# Side chains at a minibinder's interface with a UPF0102 protein

The starting design was a helical minibinder of 67 residues, set against UPF0102 protein H8709_01705 from Eubacteriales.

Target sequence: MSRRDTGRLGEDVCGKVLAAAGYQIVARNYHSRYGEIDLIAQKDGVLAFVEVKARREDSIALPREFVDIKKQRKIIKTALSYLSVTGSPLQPRFDVFEVCLDPSTGKVSGTQHIENAFEAGDIDEIF

Starting design: MTIAFIVRLYLYLVQDVDSKEDKIELAIELKNAVKKAGISEEELEETFRKMRLMPYYRNYRKALEEQ

Folding the sequences together gives this model.
Amino acid sequence: MSRRDTGRLGEDVCGKVLAAAGYQIVARNYHSRYGEIDLIAQKDGVLAFVEVKARREDSIALPREFVDIKKQRKIIKTALSYLSVTGSPLQPRFDVFEVCLDPSTGKVSGTQHIENAFEAGDIDEIF
Amino acid sequence: MTIAFIVRLYLYLVQDVDSKEDKIELAIELKNAVKKAGISEEELEETFRKMRLMPYYRNYRKALEEQ
Repeated sequence: MSRRDTGRLGEDVCGKVLAAAGYQIVARNYHSRYGEIDLIAQKDGVLAFVEVKARREDSIALPREFVDIKKQRKIIKTALSYLSVTGSPLQPRFDVFEVCLDPSTGKVSGTQHIENAFEAGDIDEIF
Repeated sequence: MTIAFIVRLYLYLVQDVDSKEDKIELAIELKNAVKKAGISEEELEETFRKMRLMPYYRNYRKALEEQ
């Protein structure tokens, strides 16, 4: 299964799992000139900007990794762009949705929604 | 609160931007985000003041004037 096919499966599963959990999916593969956000979803006053990470189970189990700093900056800039277009009043949150795949079948073997996986840096320490 | 969050996004992004064009683009994004959220420019300025970040508000205004 190609990396592109794994990414599409992970995003589809993410959308279904979040919808079943009561989220409204408001955008998929949201593009800005700065980058992309895999899913944007809302529930209970929260606007979640979701990065989907799909991995095969035959990968060595590693500690759950945050999105690297370069990717975080692209997501944050794209989120600001989304807010500039929509003006959503909801509380933004940056999430990770992890999807594990069974290497023998290619099917989803597990998922984990990590709320508040990263924030827009520690701005107070900079100033 | 959405105002403070939007300001934090802007501040996080602007400190790594070197080009004049990119600073102007970020300022436009902030202006549009607050306008779309129904936030007045006066409310935005007061948010920067309460955060003790008025020099950054002035830089934001300067960037808008240079587009």

Binder helices 1 and 2 lay along the target helix running from Arg73 to Thr86. On helix 1, Phe5 reached the target's Pro92 and Phe94, Leu9 and Leu13 covered its Ile76 and Leu80, and Tyr12 and Asp16 met its Arg73. Helix 2 faced the target's Lys77, Ser81 and Ser84 and a loop bearing Arg33 and Tyr34. Leu53 and Tyr56, on helix 4, rested against the target's terminal Phe127.

Nothing was assayed, and all structures and effects on binding are a model's predictions. Each candidate carried one change to the best design so far and was compared with it.

## The start of helix 1 and the target's Arg33 loop

With p.Ile6Phe, computed binding went down sharply. The binder's Ile6 had only grazed the target's Leu80 and Leu83, and the larger ring merely brushed Leu83. Binder Leu9 also lost target Phe94, although binder Asp22 gained a salt bridge to target Arg33. A rigid ring may have disturbed the seating of helix 1, and Ile6 stayed.

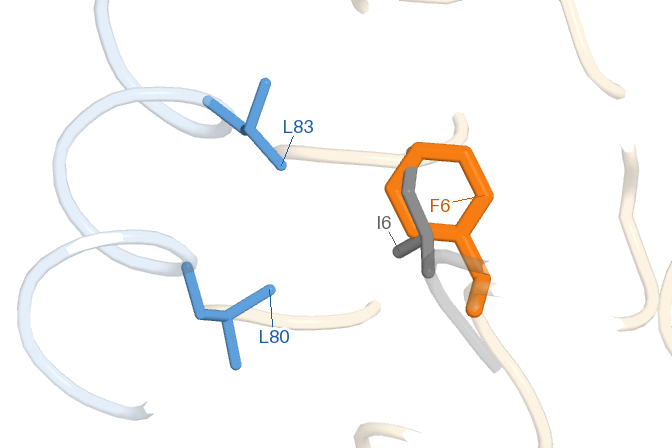
The change p.Ile6Phe near target Leu80 and Leu83, with the old side chain gray, the new one orange and target residues blue. Each close-up shows one of several predicted models, with close polar atoms joined by dashes; the text follows the consensus of the predictions, so the two can differ.

The change p.Glu25Arg left computed binding about level. On binder helix 2, Glu25 had formed a salt bridge with the target's Arg33, whereas arginine lay against that residue, bringing two positive charges together. The tolerance suggests that the bridge contributed little, as is common for ion pairs exposed to water. The change was not kept.

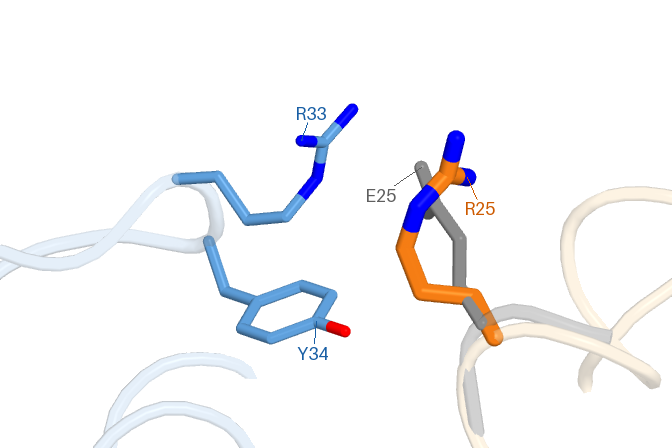
The change p.Glu25Arg beside target Arg33 and Tyr34.

Computed binding went down with p.Phe5Val. The binder's phenylalanine had touched both Pro92 and Phe94 on a target strand, but valine reached only Pro92, and binder Leu11 lost target Phe127. Valine is short and branches close to the backbone, so it probably covered this patch poorly. Phe5 remained.

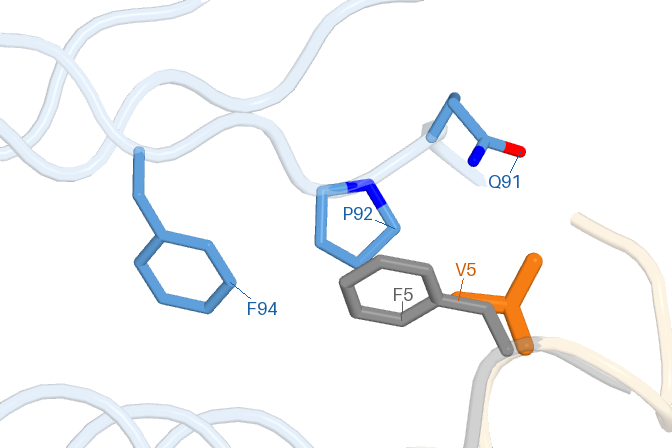
The change p.Phe5Val with target Gln91, Pro92 and Phe94.

After p.Glu25Ala, computed binding was essentially unchanged. Alanine gave up the salt bridge and only skimmed the target's Arg33 and Tyr34. Elsewhere, binder Met1 gained target Leu83 and binder Leu11 lost target Phe127. Since neither reversing nor removing the charge mattered much, position 25 appeared permissive in this design. Glutamate was retained.

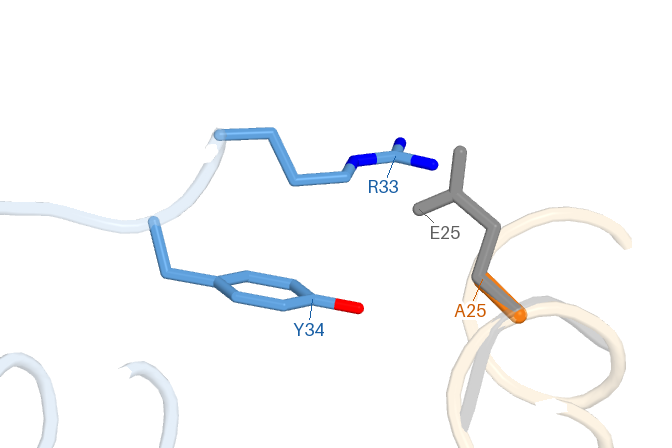
The change p.Glu25Ala beside target Arg33 and Tyr34.

## The target's long helix and C-terminal segment

The candidate with p.Leu26Ala showed a large drop in computed binding. Leu26, on binder helix 2, had leaned against the target's Lys77, whose long hydrocarbon stem offers a nonpolar surface. The alanine variant could not be placed reliably on the target, so its contacts are unknown. Leucine may have both covered that stem and steadied the binder's own helices, and it stayed.

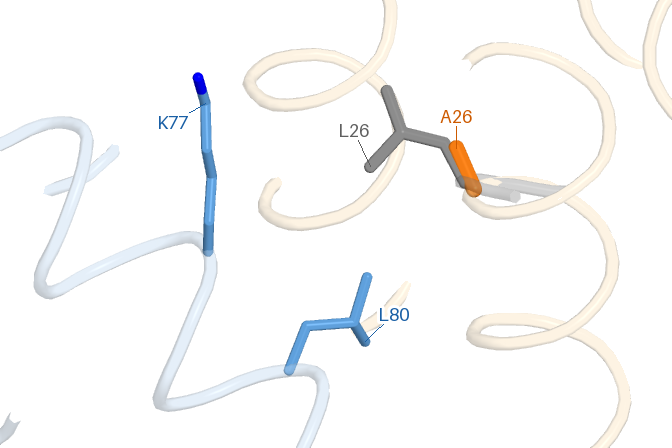
The change p.Leu26Ala near target Lys77 and Leu80.

For p.Arg8Leu, computed binding went down steeply. Arg8, on binder helix 1, had lain against the target's Ile123. Leucine might seem a natural partner for isoleucine, yet no dependable arrangement of the complex emerged. The old contact alone did not explain the loss, and arginine was kept.

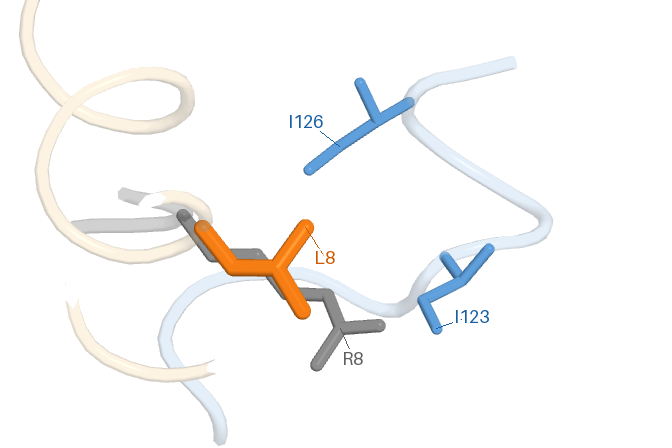
The change p.Arg8Leu near target Ile123 and Ile126.

Computed binding fell far with p.Tyr12Ile. The binder's Tyr12 had spanned Arg73 and Ile76 on the target helix and Ala120 and Gly121 in a target loop. With isoleucine, the binder's placement was too uncertain to read. A flat ring can lie over such small residues while reaching the neighboring helix, which a shorter, branched side chain probably could not do. Tyr12 stayed.

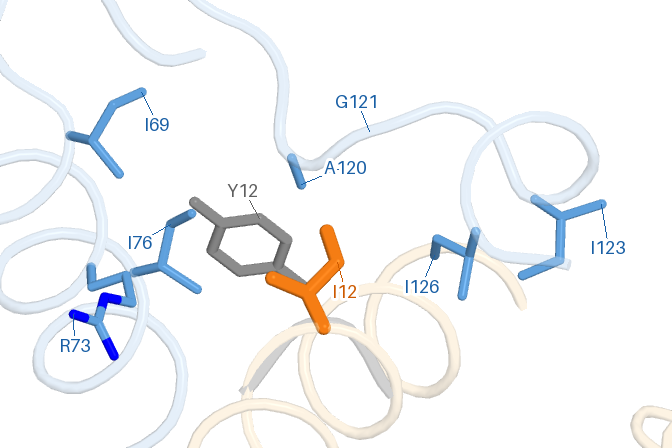
The change p.Tyr12Ile among target Arg73, Ile76, Ala120 and Gly121.

## The strand around target Pro92

The change p.Phe5Met made little difference to computed binding and was not adopted. Like valine, methionine at binder position 5 kept the target's Pro92 and lost its Phe94. Losing Phe94 was therefore unlikely to account for valine's result by itself. Methionine's greater length and flexibility may have let it cover the proline adequately.

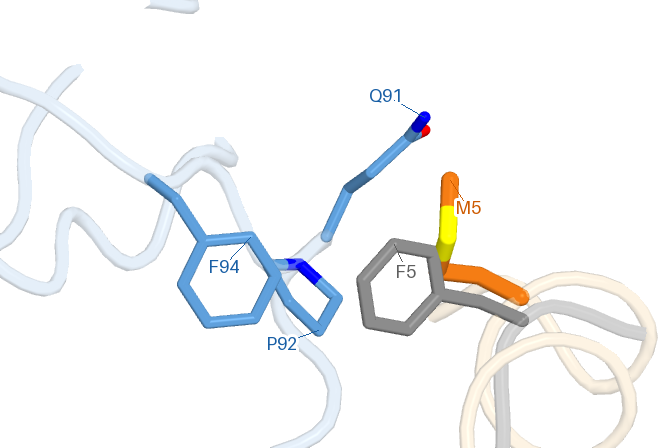
The change p.Phe5Met with target Gln91, Pro92 and Phe94.

With p.Phe5Tyr, computed binding went up, and this candidate became the best design so far. The binder's ring now rested on the target's Gln91 and Pro92 instead of Pro92 and Phe94. Aromatic rings stack well against proline, and the added hydroxyl may have suited the more polar surroundings of Gln91, although no hydrogen bond was seen.

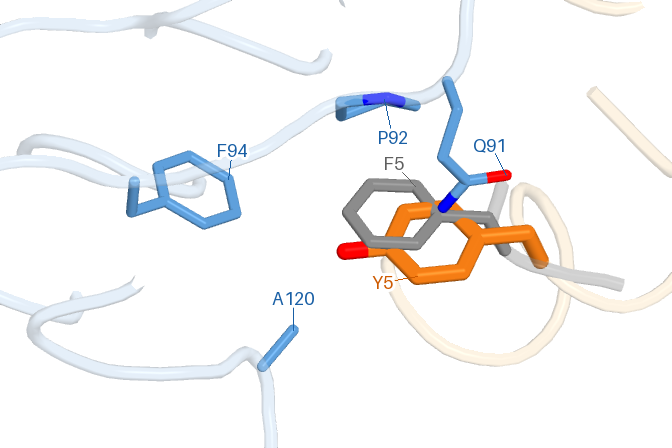
The change p.Phe5Tyr with target Gln91, Pro92, Phe94 and Ala120.

## Around target Arg73 and Ala120

Computed binding went up with p.Asp16Gln, which joined Tyr5 in the best design so far. The binder's Asp16 had formed a salt bridge with the target's Arg73. Glutamine still lay against that arginine but hydrogen-bonded to it instead, while binder Glu25 gained a salt bridge to target Lys77. A longer, neutral side chain may have met Arg73 at a better angle and been cheaper to withdraw from water.

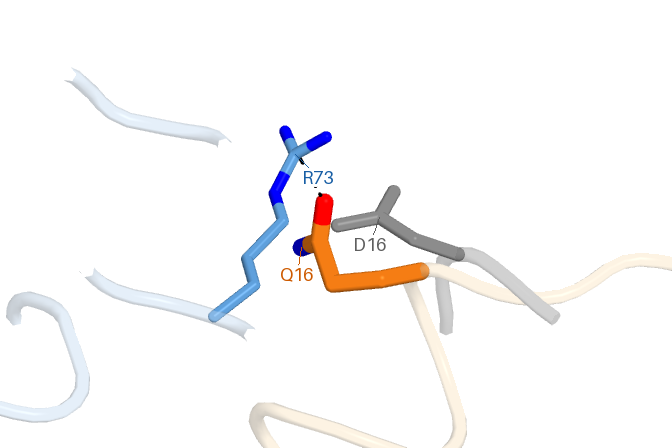
The change p.Asp16Gln beside target Arg73.

The next candidate carried p.Tyr12Ser, and computed binding went down. Of the ring's target partners, serine retained only Ala120, losing Arg73, Ile76 and Gly121. A new contact between binder Met51 and target Ile123 did not compensate. Together with the isoleucine result, this suggested that binder position 12 needed the ring's breadth, and tyrosine remained.

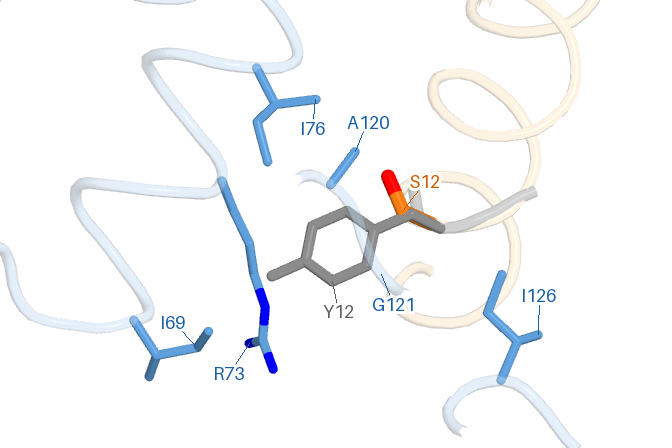
The change p.Tyr12Ser among target Arg73, Ile76, Ala120 and Gly121.

Computed binding held roughly steady with p.Arg8Lys. In the best design so far, binder Arg8 made only glancing contact with the target's Ala120 and Ile123, whereas lysine settled against Ile123. Both side chains carry a positive charge on a long flexible stem, which may explain why they were interchangeable. Arg8 was left in place.

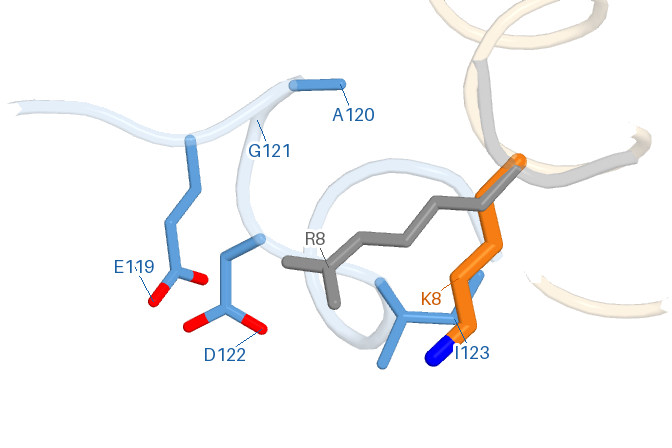
The change p.Arg8Lys beside the target segment from Glu119 to Ile123.

## The target's helix face and flanking loops

Under p.Glu29Gln, computed binding went down. Glu29, on binder helix 2, had hydrogen-bonded to the target's Tyr34 and Ser84 and nestled against its Tyr34, Leu80 and Ser81. Glutamine kept only Leu80 and Ser81. Binder Glu25 also lost target Tyr34 and its bridge to Lys77, although binder Ile6 gained target Leu80. Loosening around Tyr34 was a plausible cause, and Glu29 stayed.

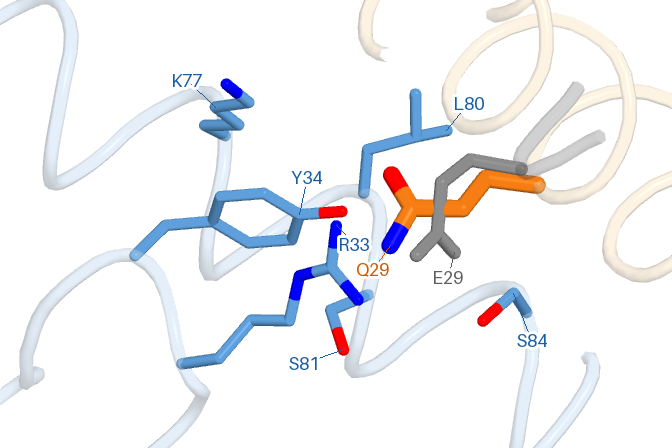
The change p.Glu29Gln among target Tyr34, Lys77, Leu80, Ser81 and Ser84.

The change p.Gln16Gly sent computed binding down. Without a side chain, binder position 16 lost its hydrogen bond to the target's Arg73 and scarcely reached it. The arginine instead bonded to the backbone of binder Tyr12 and Leu13, which apparently did not compensate. Glycine also tends to destabilize helices. Gln16 was retained.

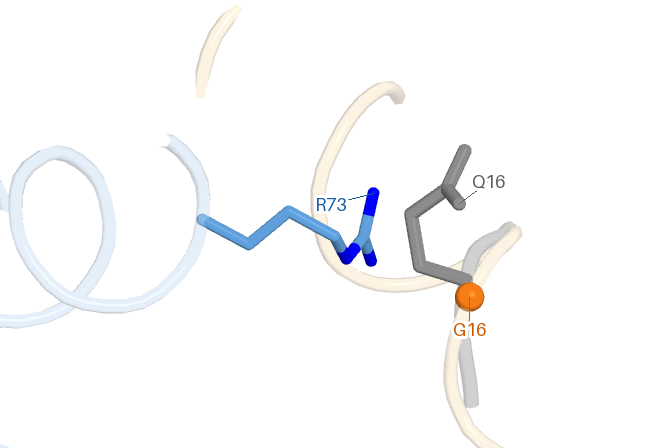
The change p.Gln16Gly beside target Arg73.

When p.Arg8Leu was tried with Tyr5 and Gln16 present, computed binding went down sharply, and again the complex had no trustworthy arrangement. Binder Arg8 had only brushed the target's Ala120 and Ile123, so its contacts offered little explanation. Because lysine was tolerated, length or positive charge may have mattered, possibly for the binder's own fold. Arginine stayed.

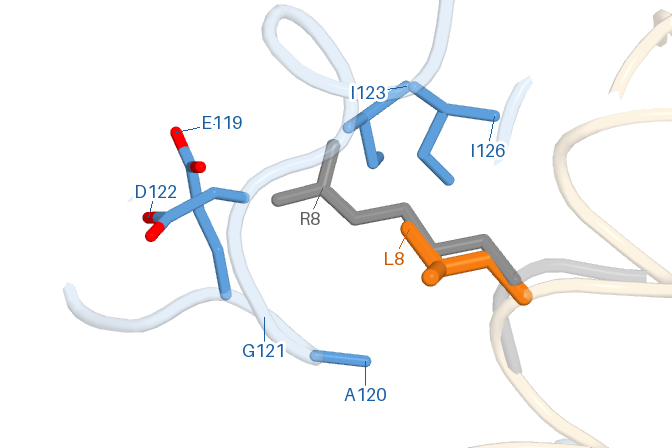
The change p.Arg8Leu near target Ala120, Ile123 and Ile126.

With p.Glu29Met, computed binding stayed about the same, and the change was not kept. Methionine lost glutamate's hydrogen bonds but lay against the target's Tyr34, Lys77, Leu80 and Ser81. Binder Glu25 gained a hydrogen bond to target Tyr34 and binder Ala37 reached target Gly87, while binder Thr2 replaced Met1 against target Pro89. Charge at position 29 thus seemed dispensable. Glutamate and methionine both touched Tyr34, as glutamine had not, which may explain the pattern.

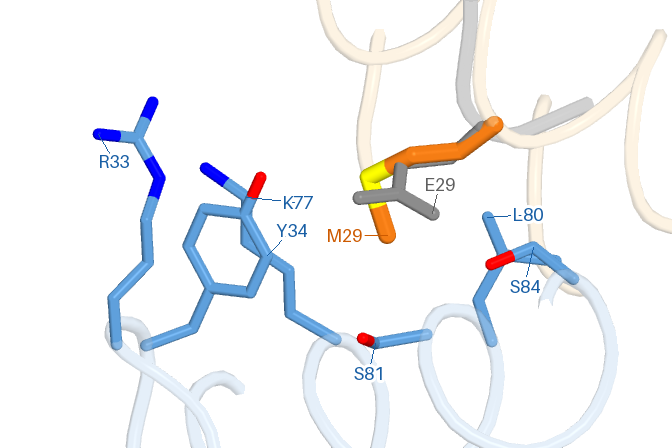
The change p.Glu29Met among target Tyr34, Lys77, Leu80, Ser81 and Ser84.

Computed binding hardly moved with p.Tyr56Glu. Tyr56, on binder helix 4, had rested on the target's Phe127, and glutamate found no lasting partner on the target. Chain ends are often mobile, so this aromatic contact may have been worth little. Tyr56 remained.

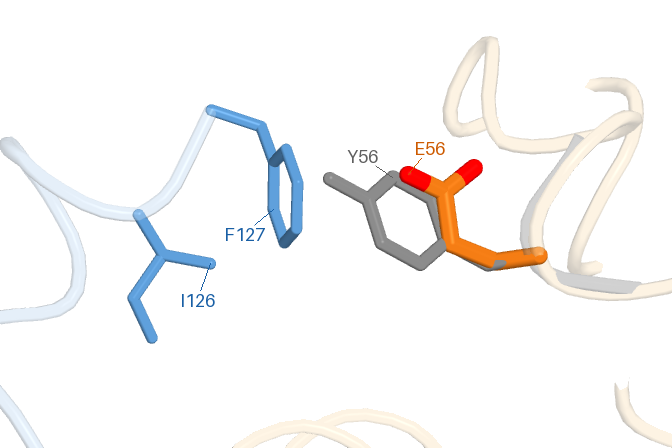
The change p.Tyr56Glu near target Ile126 and Phe127.

## The resulting design

The best design overall carried p.Phe5Tyr and p.Asp16Gln. Its computed binding was far above that of the starting design, and its interface was predicted with confidence.

Final design: MTIAYIVRLYLYLVQQVDSKEDKIELAIELKNAVKKAGISEEELEETFRKMRLMPYYRNYRKALEEQ

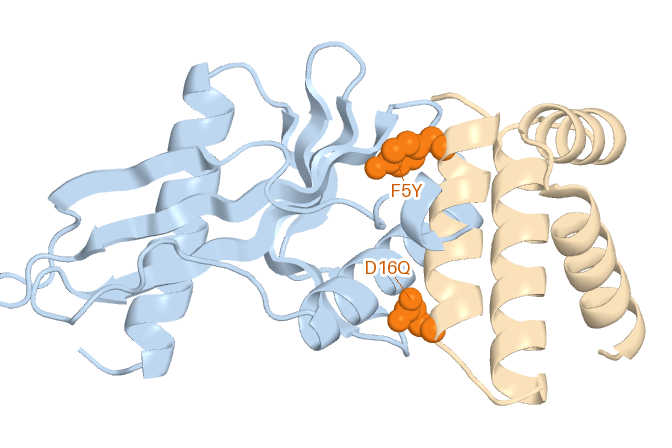
The whole final complex, with the target pale blue, the binder pale orange and the side chains changed by p.Phe5Tyr and p.Asp16Gln as orange spheres.

## What the target wants from a binder

The predictions favored a binder that covered the target's long helix and reached the surfaces on either side. At binder position 12, they preferred a broad ring spanning target Arg73, Ile76, Ala120 and Gly121. At position 26, they preferred leucine to alanine against target Lys77. Binder Leu9 and Leu13 supplied further nonpolar contact, but were never varied.

Tyrosine did best at binder position 5, over target Gln91 and Pro92, and glutamine at position 16, hydrogen-bonded to target Arg73. Position 29 accepted glutamate or methionine, both touching target Tyr34, and position 8 accepted arginine or lysine. Positions 25 and 56 tolerated the replacements tried, despite losing attractive-looking contacts.

The predictions argued most strongly against phenylalanine at binder position 6, leucine at 8, isoleucine at 12 and alanine at 26. They also disfavored valine at 5, serine at 12, glycine at 16 and glutamine at 29.